# Nanobody mutations against a DUF2807 domain protein, position by position

The target is a DUF2807 domain-containing protein from an Actinomycetota bacterium; the sequence shown may be one domain of it.

Target sequence: MSKLVKEKRDIKNFTNLIIRCIANLEISQSDEESVMIEALPSSINKIKTEIDNEKLTVGYTWLGYLWPRKINLYIKLKKLKGIYAYGAADIKSEGIKTDKIKLQISGAGKIVMALESKEMVARIYGAGTLLLTGYTDQESVRINGAGDLNAEGFKAREASIIITGAGSAKVDAEQALDIRISGAGEVYYKGNPQINQHISGAGKVYKI

Starting nanobody sequence: EVQLVESGGGLVQAGGSLRLSCVASGINYNSKVMAWYRQPPGNERDWVATIWDDRTYYADSVKGRFTVSRDNAKNTLYLQMNSLEPEDTATYYCWDLKNEIWGQGTLVTVSS

Predicted structure:
């Protein structure tokens, strides 16, 4: 009978997460730091965790890349400055309060986050999804490809949205909204911001 | 394992009030972030309100008229809807961030 096992990794002093494996990741903000991996016994030794310059990288050993398996990750951290998700990681957090944060999805992964910040920078390359709720003063999002931003419950004082390709964004801006679309992307916005838009191609902007 | 069940929808005249409930069930249910969404007939699902610990966030269209709250002892999320308008007609869903699940929905119809 194969059951999932949990393994704690003794890793501390990180503010950035680089995820290169297929994972369900739960992030919580805490006074404590911890990294817990939950996987099949046959998989757990093929999960590589490295720290460099306050960046925690979670990926596979080279053997793990031959037959990659989905794992569960549970990370507690004090301050989050960035998430860089490659491949098909599904990442969620029920609450992050921070000053500045960068959220990057490269591939087909997903980040679902309750966030309060002064600045949020997001980059979605490929077909990933970013779902945000909460608030920020400054929102800057770039979507290259066919990815989606679902931020209608994420109020931004000011927002800048750039879409290259066929992606979409749902946003809520209070004071200012700058939109640039190259291709066939779509932006749906709420609020009554001062809006500027530059559209090259078949893109559309809708007030909702 | 985890299930969300909404209730309290119905037919109400403009200016009226309704209170929606969403009961969460499941082993060790514990979620910090829950939300209400609504889907007007023929339209996409639209965000209404979020509760995150003691904080609440509202769509501009409902701010001042709707209040989200919860009772953690009963695992129940509430949406108090006052001063209802015909534009509030929709199926209302609750959503749970931790489990990424939706309820089945409860229909609210506001007649003029």
């Amino acid at each position: 009978m194969s059951k999932l096992v949990k393994e704690k990794r003794d890793i501390k002093n990180f503010t950035n997460l680089i995820i290169r494996c297929i994972a369900n990741l739960e992030i919580s903000q805490s006074d404590e730091e911890s990294v817990m991996i939950e996987a099949l016994p046959s998989s757990i030794n093929k999960i590589k965790t490295e720290i460099d310059n306050e960046k925690l990288t979670v990926g596979y050993t080279w053997l793990g890349y031959l037959w990659p398996r989905k794992i569960n990750l549970y990370i507690k951290l004090k301050k989050l400055k960035g998430i860089y998700a490659y491949g098909a990681a599904d990442i969620k957090s029920e609450g992050i309060k921070t000053d500045k944060i960068k959220l990057q999805i490269s591939g087909a992964g997903k980040i679902v986050m309750a966030l309060e910040s002064k600045e949020m920078v997001a980059r979605i390359y490929g077909a990933g999804t970013l779902l945000l709720t909460g608030y920020t003063d400054q929102e800057s999002v770039r979507i290259n490809g066919a990815g989606d931003l679902n931020a209608e419950g994420f109020k931004a004082r000011e927002a800048s949205i750039i879409i290259t390709g066929a992606g979409s964004a749902k946003v809520d801006a209070e004071q200012a909204l700058d939109i640039r679309i190259s291709g066939a992307g779509e932006v749906y916005y709420k609020g009554n911001p001062q809006i500027n838009q530059h559209i090259s191609g078949a893109g559309k902007v809708y007030k909702i | 394992e985890v299930q969300l069940v909404e209730s309290g929808g119905g037919l109400v005249q403009a200016g009226g009030s309704l209170r929606l409930s969403c009961v969460a069930s499941g082993i060790n249910y514990n979620s910090k972030v829950m939300a209400w969404y609504r889907q007007p007939p023929g339209n996409e699902r639209d965000w209404v309100a979020t509760i995150w610990d003691d904080r609440t966030y509202y769509a501009d269209s409902v701010k001042g008229r709707f209040t989200v709250s919860r009772d953690n002892a009963k695992n129940t999320l509430y949406l108090q809807m006052n001063s209802l308008e015909p534009e509030d007609t929709a199926t209302y869903y609750c959503w749970d961030l931790k489990n990424e699940i939706w309820g089945q929905g409860t229909l609210v119809t506001v007649s003029s």

Nobody has made or tested any binder described here: the structures and the effects on binding are all computed. Binder numbering simply counts along the chain and follows no antibody scheme.

## CDR1 and CDR2 at Glu94 and Glu116

Trial 1 combined three mutations: Ser31Leu and Val33Ser in CDR1, and Arg55Tyr in CDR2. In the parent sequence, Ser31 hydrogen-bonded to the target's Glu94. Val33 packed against that same glutamate and hydrogen-bonded to it through its own backbone. Arg55 formed a salt bridge with the target's Glu116, although the target's Lys97, a like charge, was also close. The thing to know about this trio is that it was predicted to weaken the interaction with the target. The parent sequence stayed as it was. The model gave no binding arrangement it could trust, so new contacts can't be read. Losing the positive charge opposite Glu116 may have contributed, but the three mutations can't be separated.

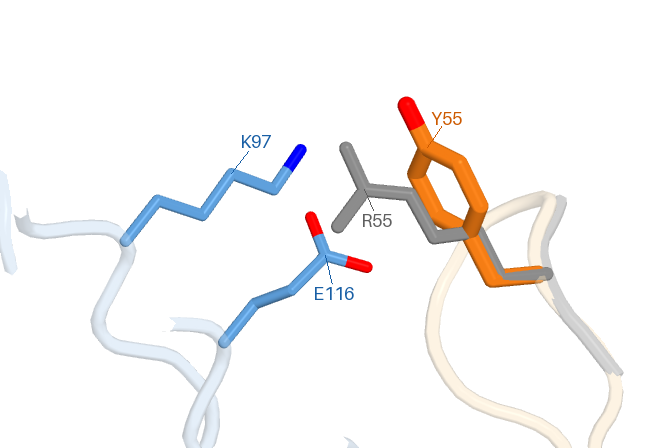
Close-up of Arg55Tyr, with the old side chain in gray, the new one in orange and the target's Lys97 and Glu116 in blue; the variant is laid onto the earlier design's pose. These views use one predicted model apiece and draw its polar contacts as dashes; the text goes by what most predictions agree on, which may be fewer bonds.

Trial 2 looked at Val33Thr in CDR1. Val33 had its backbone hydrogen bond to the target's Glu94 and packed against that residue. Predicted call: enhances binding, by a wide margin. The mutation was carried forward into a new parent sequence. Thr33 kept both earlier contacts, and its side chain added a hydrogen bond to the backbone of Glu94. In CDR2, Trp52 now also packed on the target's Ile96, and Tyr57 on its Tyr135. The likely reason is that threonine is about valine's size but has a hydroxyl group that can hydrogen-bond.

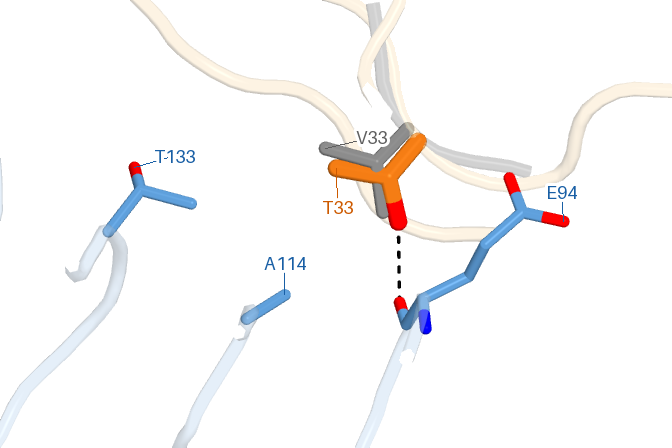
Close-up of Val33Thr with the target's Glu94, Ala114 and Thr133.

In trial 3 a change was made to the binder's CDR2: Tyr57Leu. Tyr57 hydrogen-bonded to the target's Glu116 and packed on its Gly134 and Tyr135. The predicted outcome for binding was a large decline, and the parent sequence was kept. Leu57 still packed on Gly134 and picked up Lys155, but lost Glu116 and Tyr135. Elsewhere, Trp52 no longer packed on Lys97, and the binder's Asp96 no longer sat close to the like-charged Glu94. Leucine has no hydroxyl group, so it could not replace the hydrogen bond, which probably mattered here.

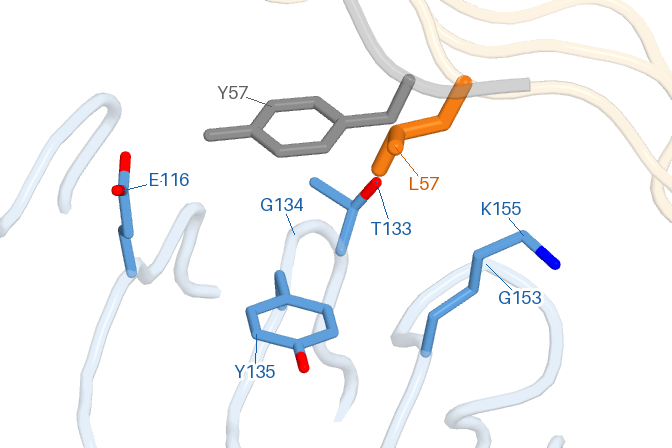
Close-up of Tyr57Leu with the target's Glu116, Thr133, Gly134, Tyr135, Gly153 and Lys155.

## CDR1 at Asn28 and Ser31

Trial 4 was Asn28Gly. Asn28 is in CDR1 but had no steady contact with the target. The thing to know about Asn28Gly is that it was predicted to leave the interaction with the target more or less alone. It was not carried forward. Gly28 made no steady contact either, which probably explains why so little changed.

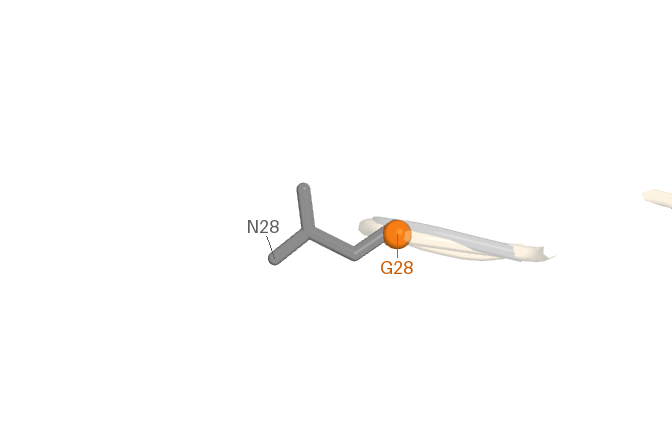
Close-up of Asn28Gly, with no target residue close enough to be drawn.

Trial 5 looked at Ser31Lys, also in CDR1. Ser31 hydrogen-bonded to the target's Glu94. Predicted call: reduces binding, and severely. The parent sequence stayed in place. Lys31 had no steady contact with the target. The loss spread to its neighbors: Lys32 gave up its backbone hydrogen bond to Glu94, and Thr33 lost both its side-chain hydrogen bond and its packing there. Charge alone would have suggested the opposite, since lysine and glutamate attract. The much longer side chain may simply have fitted poorly.

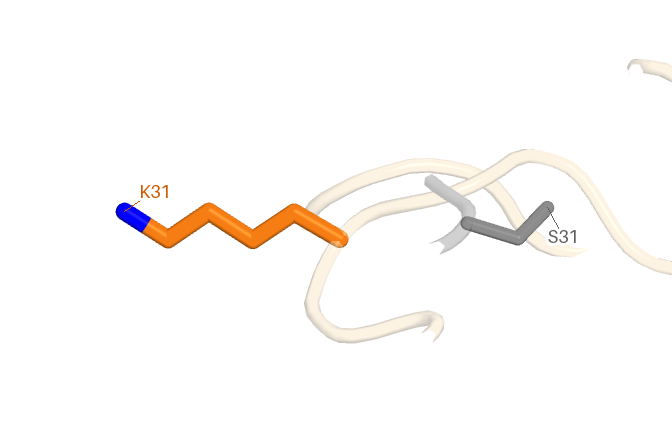
Close-up of Ser31Lys, with the old binder laid onto the new pose and no target residue close enough to be drawn.

## Leu97 in CDR3, with Thr50 and Tyr57 in CDR2

In trial 6 a change was made to the binder's CDR3: Leu97Phe. Leu97 packed on the target's Glu94, Val112 and Ala114. The predicted outcome for binding was a steep decline, so the parent sequence did not change. The model could not place the variant reliably, which leaves no new contacts to describe. Phenylalanine is also hydrophobic, so the likelier problem is its larger, aromatic side chain.

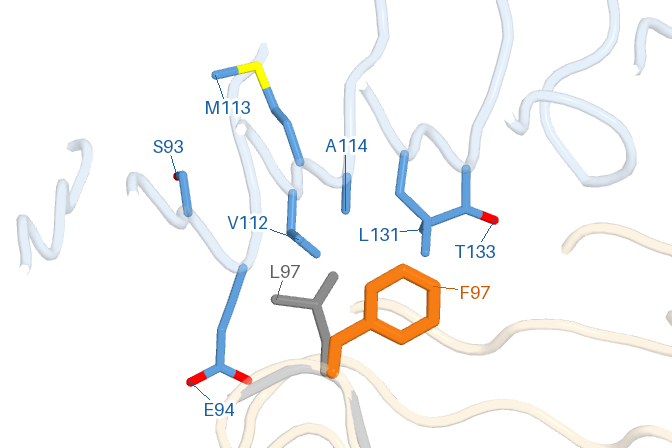
Close-up of Leu97Phe with the target's Ser93, Glu94, Val112, Met113, Ala114, Leu131 and Thr133.

Trial 7 combined Thr50Gly and Tyr57Phe in CDR2 with Leu97Pro in CDR3. Thr50 hydrogen-bonded to the target's Thr133 and packed on it. Tyr57 hydrogen-bonded to Glu116 and packed on Gly134 and Tyr135, while Leu97 packed on Glu94, Val112 and Ala114. The thing to know about this combination is that it was predicted to weaken the interaction with the target greatly. The parent sequence was retained. No dependable pose came out. Glycine and phenylalanine both lack the hydroxyl group of the residue they replaced, which may have cost hydrogen bonds, but no single mutation can be blamed.

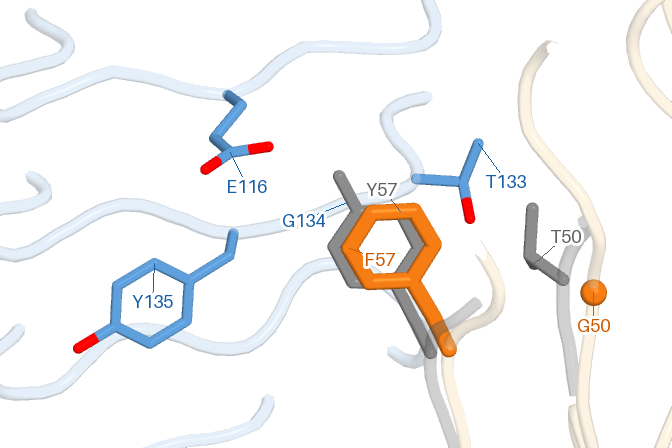
Close-up of Tyr57Phe and Thr50Gly with the target's Glu116, Thr133, Gly134 and Tyr135, the variant laid onto the earlier design's pose.

Trial 8 looked at Tyr57Arg on its own. The tyrosine had its hydrogen bond to the target's Glu116 and its packing on Gly134 and Tyr135. Predicted call: reduces binding, again by a lot. The mutation was dropped. The new side chain's contacts remain unknown, because the predicted pose was not trustworthy. A positive charge might have been expected to suit Glu116. Losing the aromatic ring that packed on the target may have outweighed that.

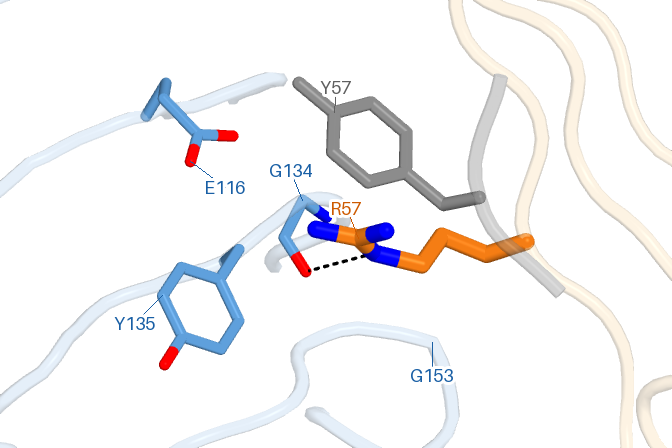
Close-up of Tyr57Arg with the target's Glu116, Gly134, Tyr135 and Gly153.

## Contacts shared by all three CDRs

In trial 9 three changes were made to the binder: Thr33His in CDR1, Trp52Phe in CDR2 and Glu100His in CDR3. Thr33 held Glu94 through two hydrogen bonds and packing. The side chain of Trp52 hydrogen-bonded to the backbone of Glu94 and packed broadly, on the target's Gly95, Ile96, Lys97, Ala114, Leu115 and Glu116. Glu100 formed salt bridges with the target's Lys92 and Lys110. The predicted outcome for binding was a marked decline, and the parent sequence stood. The model offered no reliable pose. Phenylalanine is smaller than tryptophan and may have covered less of the target, though the mutations were never separated.

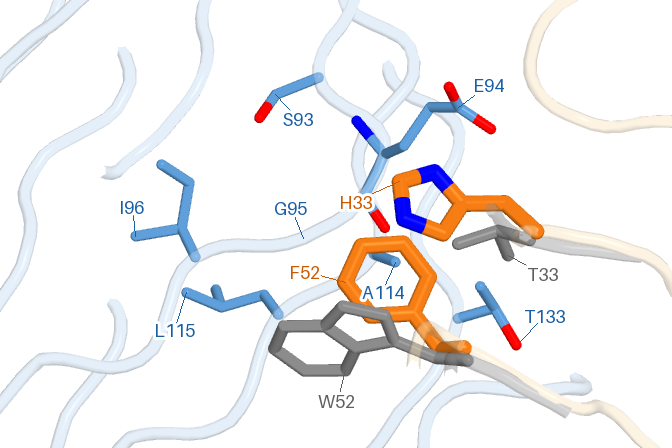
Close-up of Trp52Phe and Thr33His with the target's Ser93, Glu94, Gly95, Ile96, Ala114, Leu115 and Thr133, the variant laid onto the earlier design's pose.

Trial 10 joined Tyr57His in CDR2 to Leu97Phe and Glu100Ile in CDR3. The old residues had, in order, the hydrogen bond to Glu116 with packing on Gly134 and Tyr135; the packing on Glu94, Val112 and Ala114; and the salt bridges to Lys92 and Lys110. The thing to know about this set is that it was predicted to weaken the interaction with the target badly. Nothing was carried forward. The new contacts could not be resolved. Leu97Phe had already fared badly alone in the predictions, so it may account for much of the loss; the other two remain unjudged.

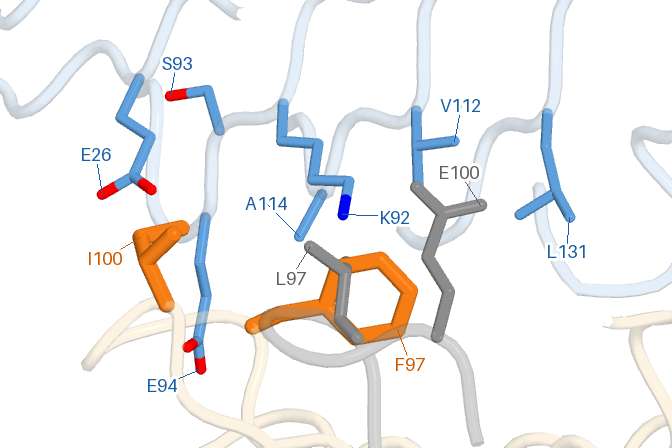
Close-up of Leu97Phe and Glu100Ile with the target's Glu26, Lys92, Ser93, Glu94, Val112, Ala114 and Leu131.

Trial 11 looked at Leu97Tyr alone. Leu97 was still packed on the target's Glu94, Val112 and Ala114. Predicted call: reduces binding, strongly. The leucine stayed. Once more, the model did not commit to a pose. Tyrosine, like phenylalanine, is bulkier than leucine and aromatic, and size is again the plausible objection.

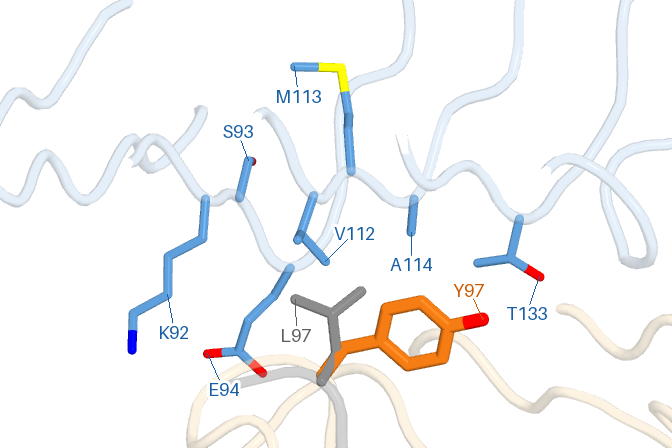
Close-up of Leu97Tyr with the target's Lys92, Ser93, Glu94, Val112, Met113, Ala114 and Thr133.

In trial 12 three changes were made to the binder: Thr33Ser in CDR1, Arg55Thr in CDR2 and Leu97Phe in CDR3. Thr33 bonded to and packed on Glu94, Arg55 paired with Glu116 while close to Lys97, and Leu97 packed on Glu94, Val112 and Ala114. The predicted outcome for binding was a heavy decline, leaving the parent sequence as it was. No trustworthy contacts emerged. Leu97Phe is the likeliest contributor given its result alone, and the trial says little about the other two.

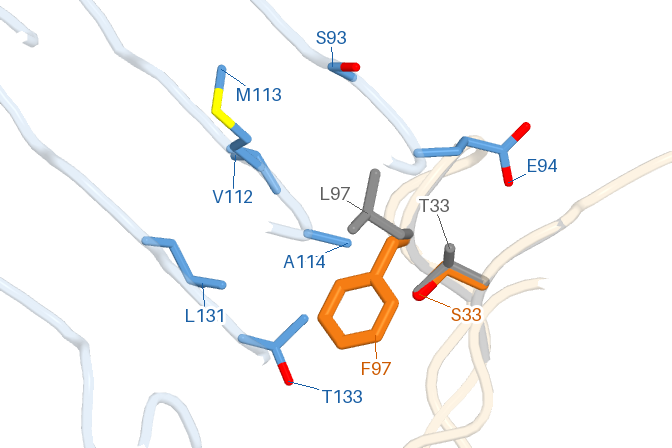
Close-up of Leu97Phe and Thr33Ser with the target's Ser93, Glu94, Val112, Met113, Ala114, Leu131 and Thr133, the variant laid onto the earlier design's pose.

## CDR3 at Lys110 and Val112, and CDR2 at Thr133

Trial 13 combined Asp54Glu in CDR2 with Asn99Arg and Glu100Gln in CDR3. Neither Asp54 nor Asn99 had a steady contact with the target, while Glu100 had salt bridges to its Lys92 and Lys110. The thing to know about this combination is that it was predicted to strengthen the interaction with the target, clearly though not hugely. All three mutations were carried forward into a new parent sequence. Glu54 still touched nothing steadily, and Arg99 only grazed Lys92. Gln100 hydrogen-bonded to Lys110 and packed on Val112. An uncharged side chain may sit more comfortably against hydrophobic Val112, but the gain can't be assigned to one mutation.

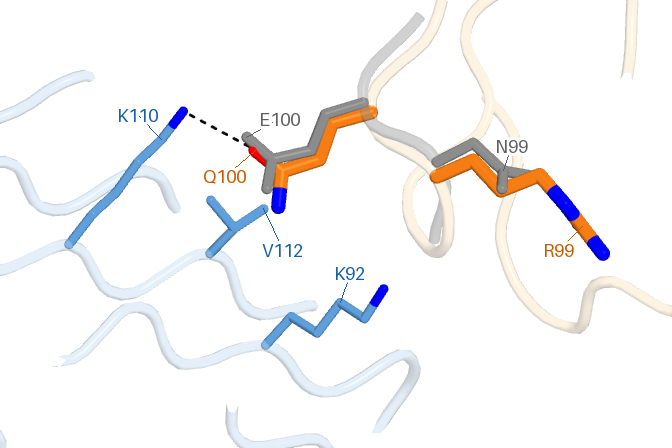
Close-up of Glu100Gln and Asn99Arg with the target's Lys92, Lys110 and Val112.

Trial 14 looked at Thr50Ser in CDR2. Thr50 hydrogen-bonded to the target's Thr133 and packed on it. Predicted call: reduces binding, by a wide margin. The parent sequence kept its threonine. Ser50 made only marginal contact with Thr133. Serine retains the hydroxyl group but lacks threonine's methyl group, so the lost packing is a reasonable suspect.

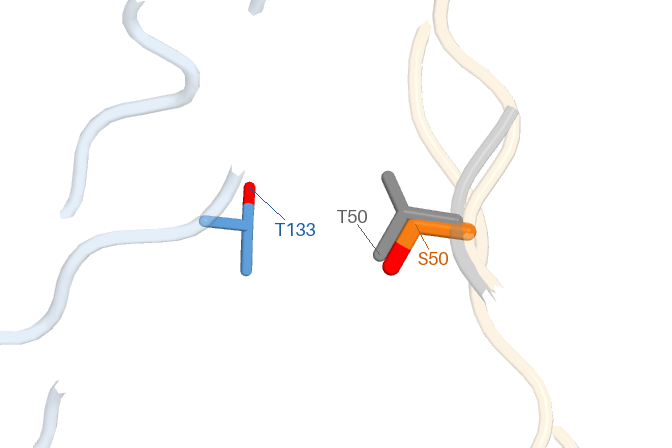
Close-up of Thr50Ser with the target's Thr133.

In trial 15 a change was made to the binder's CDR3: Leu97Glu. Leu97 packed on the target's Glu94, Val112 and Ala114. The predicted outcome for binding was a large decline, and the mutation was not kept. No pose was dependable enough to show new contacts. A negative charge placed near Glu94 would probably be repelled.

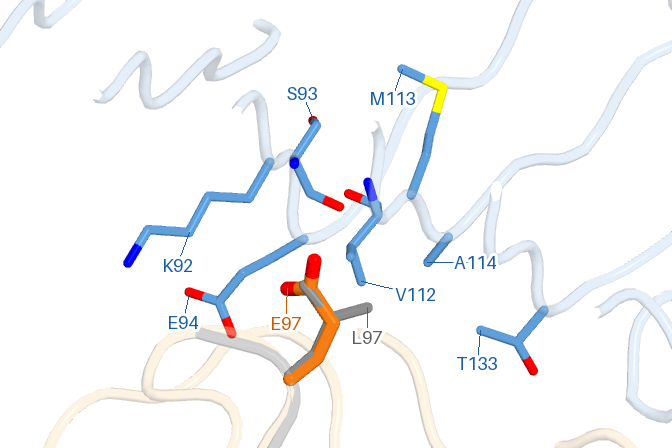
Close-up of Leu97Glu with the target's Lys92, Ser93, Glu94, Val112, Met113, Ala114 and Thr133, the variant laid onto the earlier design's pose.

Trial 16 combined Thr33Tyr in CDR1, Arg55Glu in CDR2 and Leu97Ile in CDR3. Thr33 had its two hydrogen bonds to Glu94 and packed on Glu94 and Ala114. Arg55 had its salt bridge to Glu116, with Lys97 nearby, and Leu97 had its packing on Glu94, Val112 and Ala114. The thing to know about this trio is that it was predicted to weaken the interaction with the target severely. The parent sequence was left unchanged. The model again gave no firm pose. Arg55Glu would set a negative charge against Glu116, one possible cause among three.

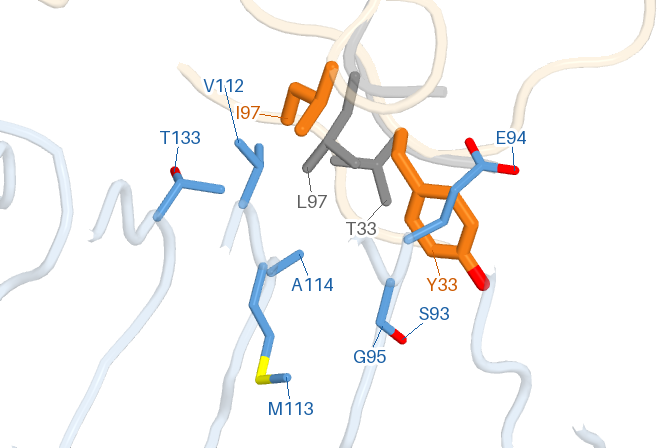
Close-up of Leu97Ile and Thr33Tyr with the target's Ser93, Glu94, Gly95, Val112, Met113, Ala114 and Thr133, the variant laid onto the earlier design's pose.

## The best predicted design

The best design overall was the one from trial 13, carrying Val33Thr, Asp54Glu, Asn99Arg and Glu100Gln. It was predicted to bind far better than the starting nanobody, with moderate confidence in its modelled interface.

Best design sequence: EVQLVESGGGLVQAGGSLRLSCVASGINYNSKTMAWYRQPPGNERDWVATIWDERTYYADSVKGRFTVSRDNAKNTLYLQMNSLEPEDTATYYCWDLKRQIWGQGTLVTVSS

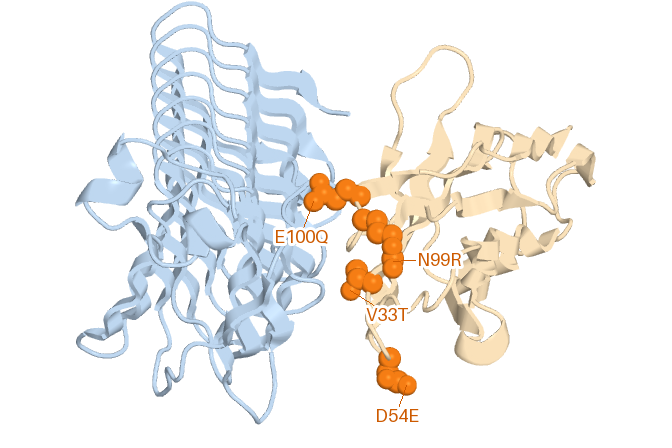
The whole complex, with the target in pale blue, the binder in pale orange and the side chains that differ from the start as orange spheres.

## What this target wants from a binder

The predictions favored a small, polar CDR1 at Glu94. Thr33 had the clearest support, since Val33Thr was tested alone. Ser31 was better left small than turned into lysine.

In CDR2, they favored threonine at 50, where even serine fell short, and tyrosine at 57, where leucine and arginine both failed alone. Trp52 and Arg55 appeared to supply broad packing and a charge partner for Glu116, but they were changed only in combinations, so the case for keeping them is weaker.

In CDR3, position 97 favored leucine. Phenylalanine, tyrosine and glutamate each did badly alone, which argues against aromatic bulk or negative charge there; proline and isoleucine were seen only in combinations. Glutamine at 100 looked promising beside Lys110 and Val112, though its benefit was never separated from Asp54Glu and Asn99Arg.

Asn28 seemed free to vary, at least to glycine. The framework residues Asp46 and Asp60, modelled in salt bridges with the target's Lys190 and Lys155, were never varied, so their importance remains open.